# Shaping a nanobody against a bacterial four-helix bundle

An aspartate stands at the start of a helix in the target, a bacterial four-helix bundle protein. It lends a negative charge to a site that also holds arginines and nonpolar side chains. The binder is a nanobody of 114 residues.

Target sequence: MAVRKLESLDAWRVAQELAYQAYVLTLEQGLAKHFALIDQVRRASLSVPANIAEGYALGTTLQFLRCLKLALGSTVELKSHLAVLRRLPIRLDSDVNAVITLSDRVARMIIGLIRSLGCRPR

Starting nanobody: QVQLVETGGGLVQPGGSLRLSCTASGFTFRFYLMTWYRQAPGKQRELVAVISSDGGDTNYTDSVRGRFTISRDNTKNMVYLQMNSLKPEDTAVYYCNVYSSDSWGQGTQVTVSS

Predicted structure:
Amino acid sequence: MAVRKLESLDAWRVAQELAYQAYVLTLEQGLAKHFALIDQVRRASLSVPANIAEGYALGTTLQFLRCLKLALGSTVELKSHLAVLRRLPIRLDSDVNAVITLSDRVARMIIGLIRSLGCRPR
Amino acid sequence: QVQLVETGGGLVQPGGSLRLSCTASGFTFRFYLMTWYRQAPGKQRELVAVISSDGGDTNYTDSVRGRFTISRDNTKNMVYLQMNSLKPEDTAVYYCNVYSSDSWGQGTQVTVSS
Repeated sequence: MAVRKLESLDAWRVAQELAYQAYVLTLEQGLAKHFALIDQVRRASLSVPANIAEGYALGTTLQFLRCLKLALGSTVELKSHLAVLRRLPIRLDSDVNAVITLSDRVARMIIGLIRSLGCRPR
Repeated sequence: QVQLVETGGGLVQPGGSLRLSCTASGFTFRFYLMTWYRQAPGKQRELVAVISSDGGDTNYTDSVRGRFTISRDNTKNMVYLQMNSLKPEDTAVYYCNVYSSDSWGQGTQVTVSS
């Protein structure tokens, strides 16, 4: 790739926003006692942009593809946790549905990258 | 080697419109956030508009919001800037770029004068 800066890769930029919004969600007072759920949301959300960044830095298509698959897995895992969180009988000021929608957008971006890299001959 | 070729500039009267085009090559265009910048004589290059890789997010500097529209065609590797209600202060050389990249094209001159 001729473009080197991570910030130019839009999937990473949007994944960073996803991680931020998911993390901020876990700071809600209504979730304060839900330690296991909070931990899982934080871990999964931070893993998404981290795996994209690692794969981009490693420099080969095969390594990038592998890390993108890990990032996709973390994105789907995050969505699963948010779906559970949304159903809890607690009051939240944050818009959980907006975070879930953002996770769908990130997943589509990662899938697009995977498809393009998997279809590239040579 | 990132290559960016801007076209569509010209001389136009205040209140007029122009559509700028940028053809991109040398990188996988559809994965990257794209931008338009402009540089007026004696001034620093300034951000004008930005568009996300999928076209879902756009943003504009305040002086052009509501008058300019950034768009992209990922099948043609092109980014566009529709400029309406042009003002003399829009006079500048306009450049497209990959966000945060150091690679620049020659730009296209836009001149708004009566």

Residues are numbered sequentially along each chain, not by an antibody scheme, and CDR1, CDR2 and CDR3 are the nanobody's binding loops. Every structure and outcome here is a computer prediction, with no laboratory measurement behind it. Each candidate makes one swap in the best design so far and is compared with that design.

## D54V

Q: What happens when valine replaces the nanobody's Asp54, in CDR2?

A: Computed binding goes down. Asp54 forms a salt bridge with the target's Arg105, though it also lies near the like-charged Asp10. Valine removes both attraction and repulsion, and the candidate has no reliable pose. The lost attraction probably matters more.

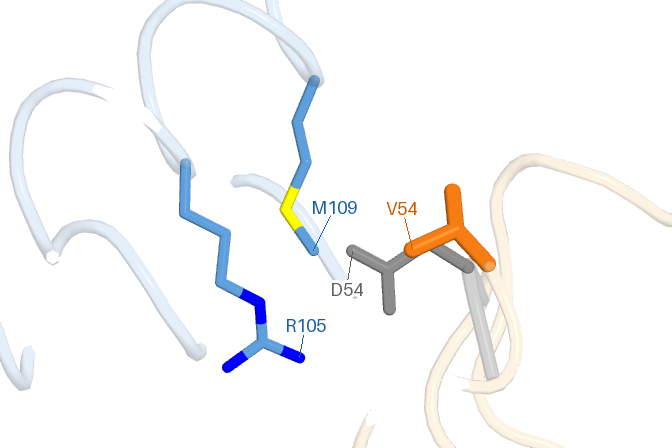
D54V laid onto the earlier pose near Arg105 and Met109, with the old side chain gray, the new one orange and target residues blue. Only one of the repeated predictions is pictured each time, with dashes for its possible hydrogen bonds; the text follows the consensus of the predictions, so the two can differ.

## Y32E

Q: How does glutamate fare in place of Tyr32, in CDR1?

A: The swap is expected to hurt. Tyr32 rests against the target's Met1, Val3, Ser8 and Leu9 and hydrogen-bonds to its Tyr56. No dependable pose emerges with glutamate, whose charge may suit this partly nonpolar patch poorly.

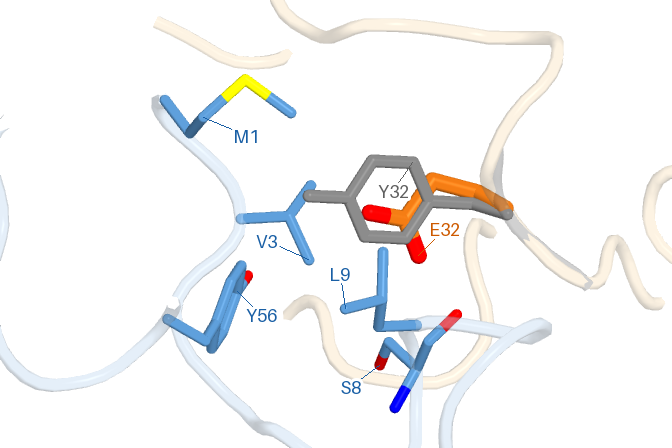
Y32E laid onto the earlier pose, with the target's Met1, Val3, Ser8, Leu9 and Tyr56.

## Y32R

Q: What about a positive charge at position 32?

A: Predicted affinity falls. The placement is again uncertain. Arginine is long and can donate hydrogen bonds, but it may lack the shape that lets tyrosine settle against the target's Val3 and Leu9.

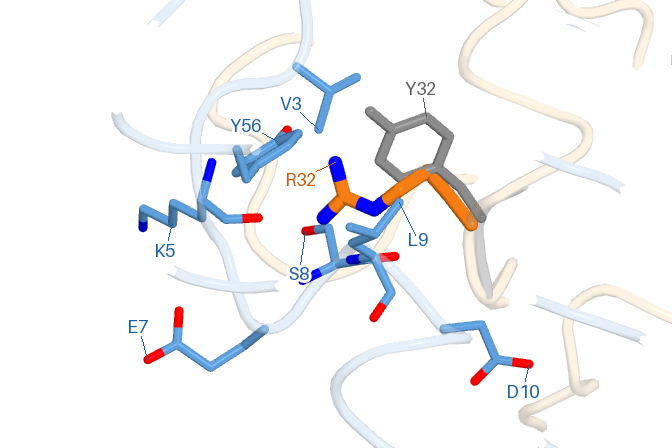
Y32R laid onto the earlier pose, among target residues including Val3, Leu9 and Tyr56.

## F31L

Q: Can leucine stand in for Phe31, in CDR1?

A: This candidate is expected to be a weaker binder. Phe31 lies against the target's Gly112, Leu113 and Ser116, while its backbone bonds to that of Asp10. Leucine yields no trustworthy pose. Glycine leaves a helix surface open, and a flat ring may cover it better.

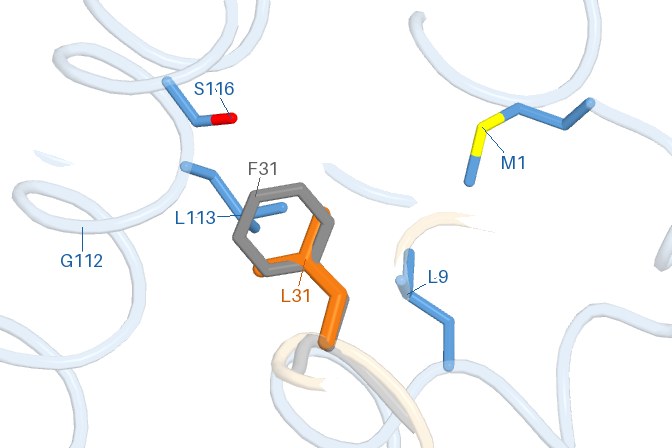
F31L laid onto the earlier pose, facing the target's Gly112, Leu113 and Ser116.

## L33Y

Q: What does tyrosine do in place of Leu33, in CDR1?

A: The modelled interface deteriorates. Leu33 makes a backbone hydrogen bond with the target's Ser8 and nestles against Asp10 and Arg13. With tyrosine the pose is in doubt, perhaps because the ring is too bulky here.

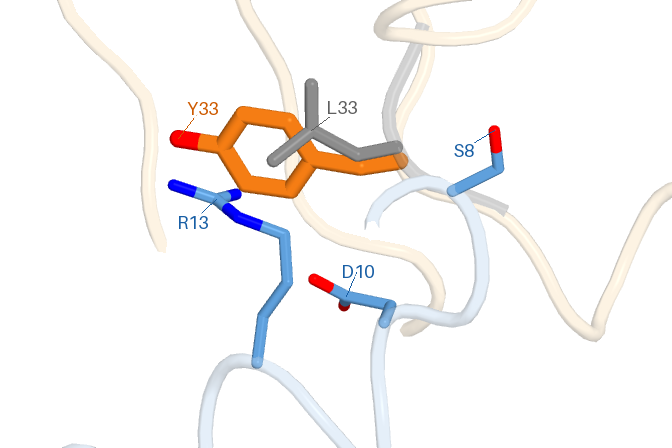
L33Y beside the target's Ser8, Asp10 and Arg13.

## Y32F

Q: What follows when Tyr32 becomes phenylalanine?

A: Computed binding drops, and no firm pose is found. The ring remains and only the hydroxyl goes, which suggests that the hydrogen bond to the target's Tyr56 matters.

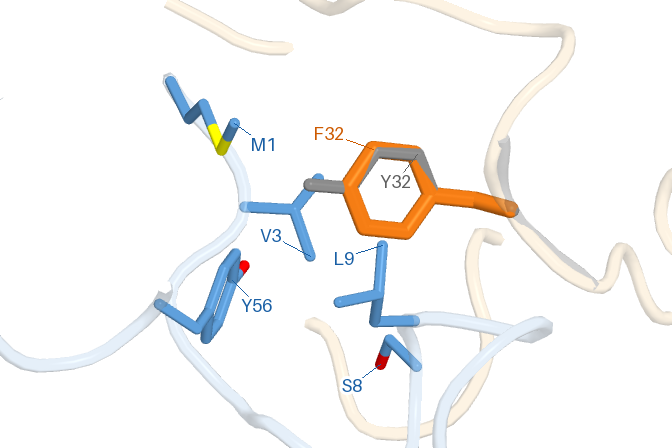
Y32F with the target's Met1, Val3, Ser8, Leu9 and Tyr56.

## D54E

Q: What if Asp54 is lengthened to glutamate?

A: Predicted affinity rises sharply. Glu54 keeps the salt bridge to the target's Arg105, and the close approach to Asp10 disappears. The extra carbon seems to ease repulsion while preserving the attraction that valine gives up. D54E is carried forward.

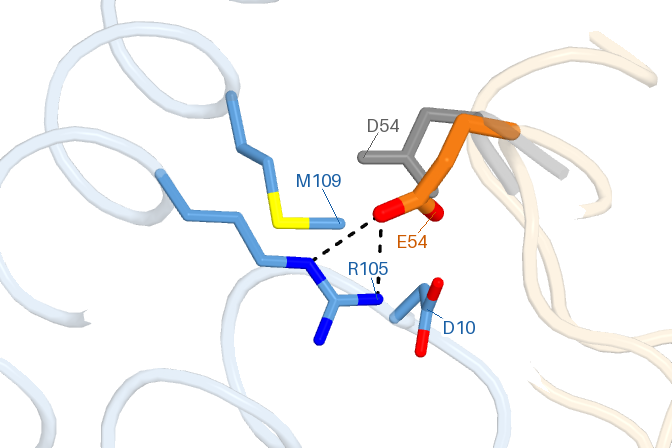
D54E near the target's Asp10, Arg105 and Met109.

## F31D

Q: How does aspartate do in place of Phe31?

A: Computed binding goes down steeply, and the nanobody cannot be placed reliably. A short, charged side chain is probably a poor substitute for a ring lying over the target's Gly112 and Leu113.

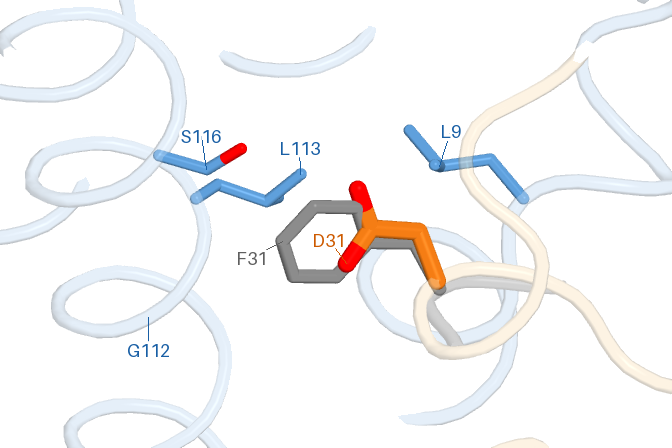
F31D laid onto the earlier pose, with the target's Leu9, Gly112, Leu113 and Ser116.

## S100M

Q: What comes of swapping Ser100, in CDR3, for methionine?

A: It is expected to hurt. Met100 retains serine's backbone hydrogen bond to the target's Lys5 and adds packing against Glu7. These contacts do not explain the decline, but they show that touching more is not always better.

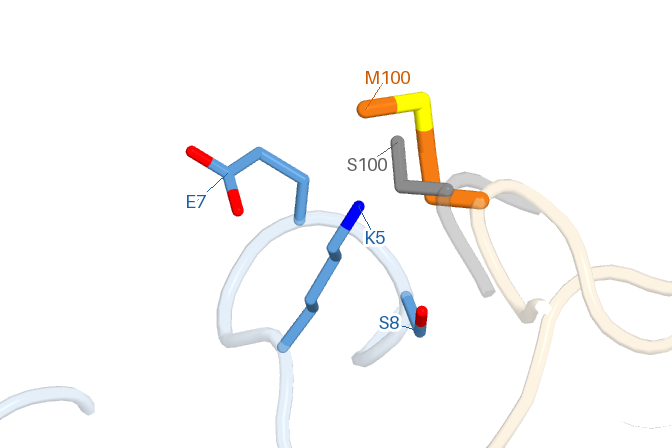
S100M beside the target's Lys5, Glu7 and Ser8.

## D57S

Q: What happens when Asp57, in CDR2, becomes serine?

A: The candidate is expected to be a much weaker binder. Asp57 forms salt bridges with the target's Arg13 and Arg105. Serine is polar but uncharged, and the pose becomes uncertain, plausibly because that charge pairing is gone.

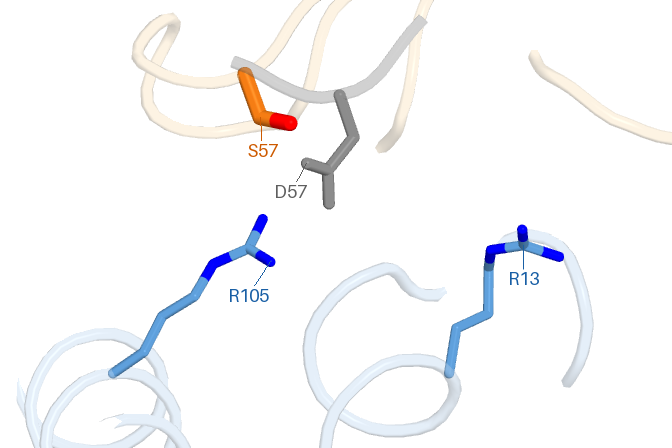
D57S with the target's Arg13 and Arg105.

## Y32L

Q: How does leucine compare with Tyr32?

A: The modelled interface deteriorates greatly. Leu32 still touches the target's Ser8 but gives up Val3, Leu9 and the bond to Tyr56.

The losses spread. The nanobody's Phe27 leaves Val3, its Val98 shifts from Val3 to Ser8, and its Leu33 stops packing against Asp10. Tyrosine appears to hold neighboring contacts in place as well as making its own.

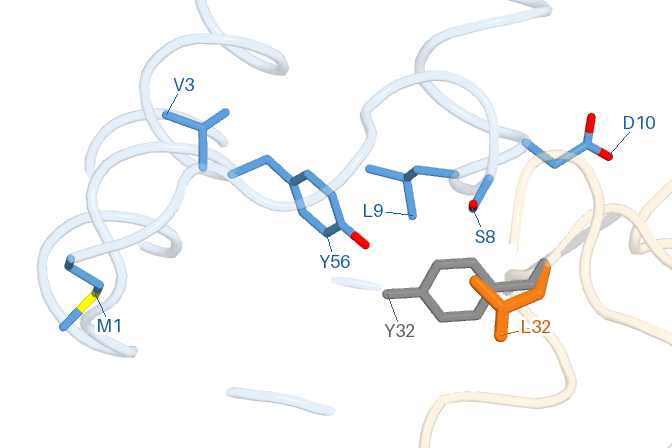
Y32L among target residues including Val3, Ser8, Leu9 and Tyr56.

## L33I

Q: What if Leu33 becomes its isomer, isoleucine?

A: Computed binding goes up. Ile33 keeps the backbone bond to the target's Ser8 and the packing against Asp10 and Arg13, while the nanobody's Ser100 loses its backbone bond to Lys5. The contacts do not account for the gain, though branching nearer the backbone may steady the local shape. L33I joins D54E in the best design so far.

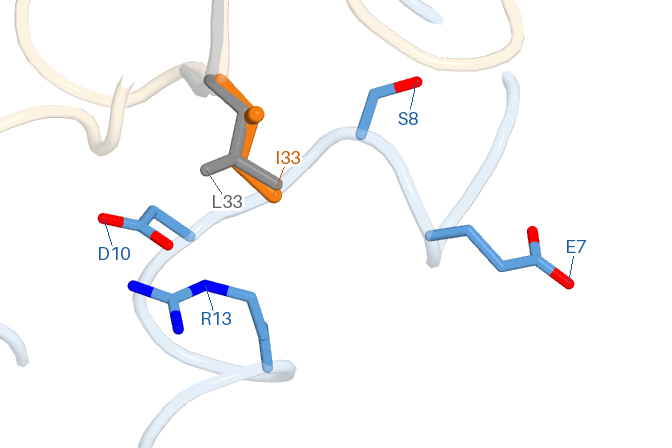
L33I with the target's Glu7, Ser8, Asp10 and Arg13.

## S100M alongside Ile33

Q: How does methionine at position 100 fare now that Ile33 is present?

A: Predicted affinity falls a long way. Ser100 now only grazes the target's Lys5, Glu7 and Ser8, and Met100 merely brushes Lys5 and Glu7. So small a change in contacts leaves the size of the drop unexplained.

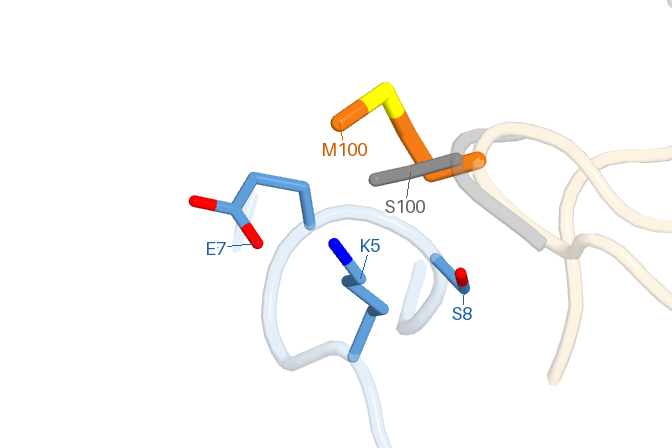
S100M in the Ile33 design, near the target's Lys5, Glu7 and Ser8.

## T28P

Q: What does proline do in place of Thr28, in CDR1?

A: The swap is expected to help. Thr28 hydrogen-bonds to the target's Arg120, whereas Pro28 has no lasting contact with the target. The benefit may therefore be indirect: proline restricts the backbone and could hold CDR1 in a suitable shape. T28P is kept.

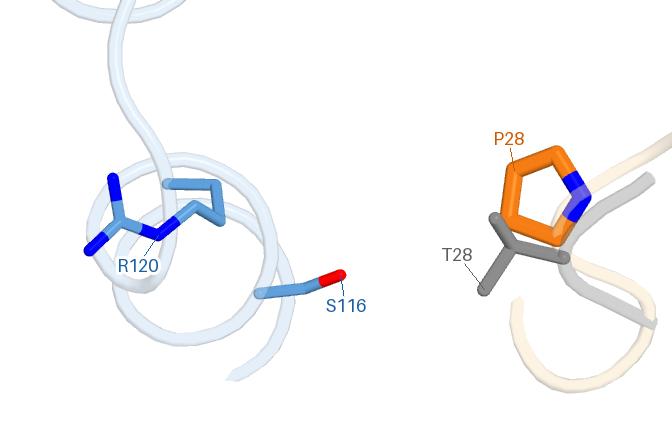
T28P near the target's Ser116 and Arg120.

## D57Y

Q: Can tyrosine take over from Asp57?

A: The modelled interface deteriorates markedly. The salt bridges to the target's Arg13 and Arg105 vanish. Aromatic rings can stack against arginine, but Tyr57 finds no stable partner on the target.

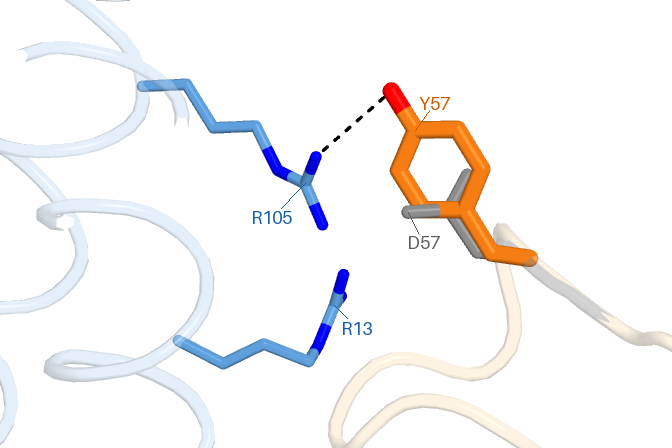
D57Y with the target's Arg13 and Arg105.

## S100H

Q: What about histidine in place of Ser100?

A: Computed binding is essentially unchanged. His100 leans on the target's Lys5 and Glu7, which serine hardly reaches, but the nanobody's Tyr99 loses its packing against Glu7. Gain and loss may cancel, and Ser100 stays.

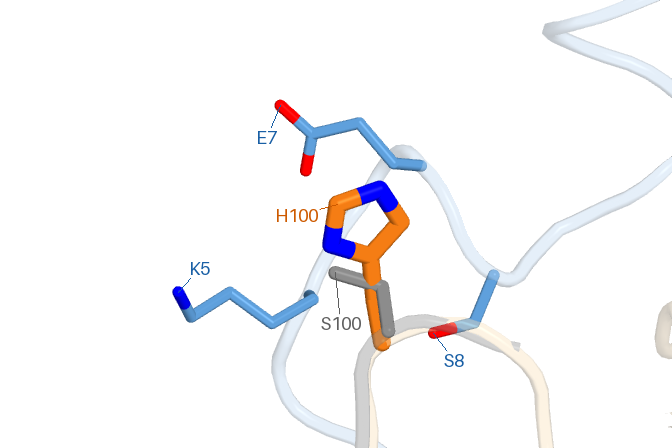
S100H beside the target's Lys5, Glu7 and Ser8.

## D57I

Q: How does isoleucine fare at position 57?

A: Predicted affinity falls heavily, and no convincing pose remains. Like serine and tyrosine, isoleucine offers the target's Arg13 and Arg105 no negative charge, which is the likeliest shared cause.

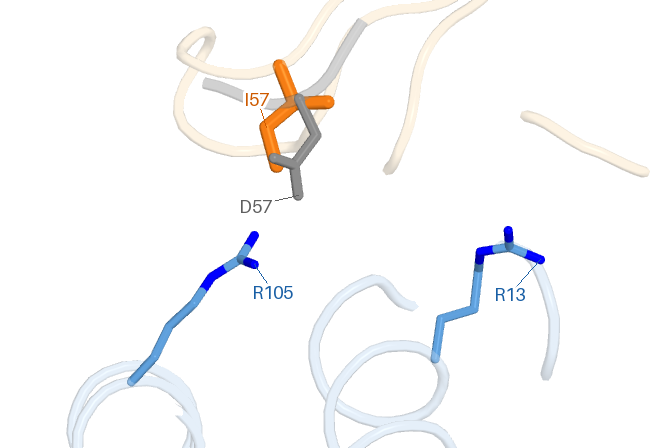
D57I with the target's Arg13 and Arg105.

## The final design

The best design overall combines D54E, L33I and T28P. Its interface is predicted with confidence, and it is expected to be a much stronger binder than the starting nanobody.

Final nanobody: QVQLVETGGGLVQPGGSLRLSCTASGFPFRFYIMTWYRQAPGKQRELVAVISSEGGDTNYTDSVRGRFTISRDNTKNMVYLQMNSLKPEDTAVYYCNVYSSDSWGQGTQVTVSS

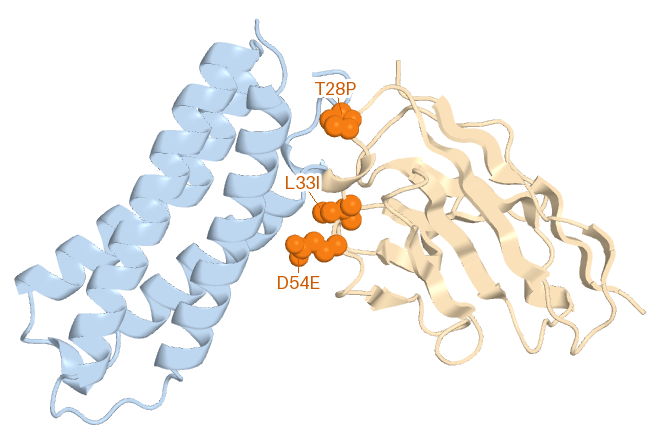
The final complex, with the target pale blue, the binder pale orange and the side chains that differ from the start as orange spheres.

## What this target wants

The predictions favor aromatic side chains in CDR1. Phe31 covers the target's Gly112, Leu113 and Ser116, and Tyr32 meets Val3, Ser8 and Leu9 while bonding to Tyr56. Beside them, the models prefer a compact, branched isoleucine at position 33 and proline at 28.

In CDR2 they favor negative charge, carefully placed: Asp57 pairs with the target's Arg13 and Arg105, and Glu54 reaches Arg105 without crowding Asp10.

The nanobody's Ser53 hydrogen-bonds to Asp10, its Phe27 and Val98 rest on Val3, and its Tyr99 meets Glu7 and Ser8, though none of these positions is varied here.

The predictions argue against removing the charge at nanobody position 54 or 57, replacing the ring at 31, or losing even the hydroxyl at 32. They also disfavor a bulky ring at 33 and methionine at 100, where serine and histidine do about equally well.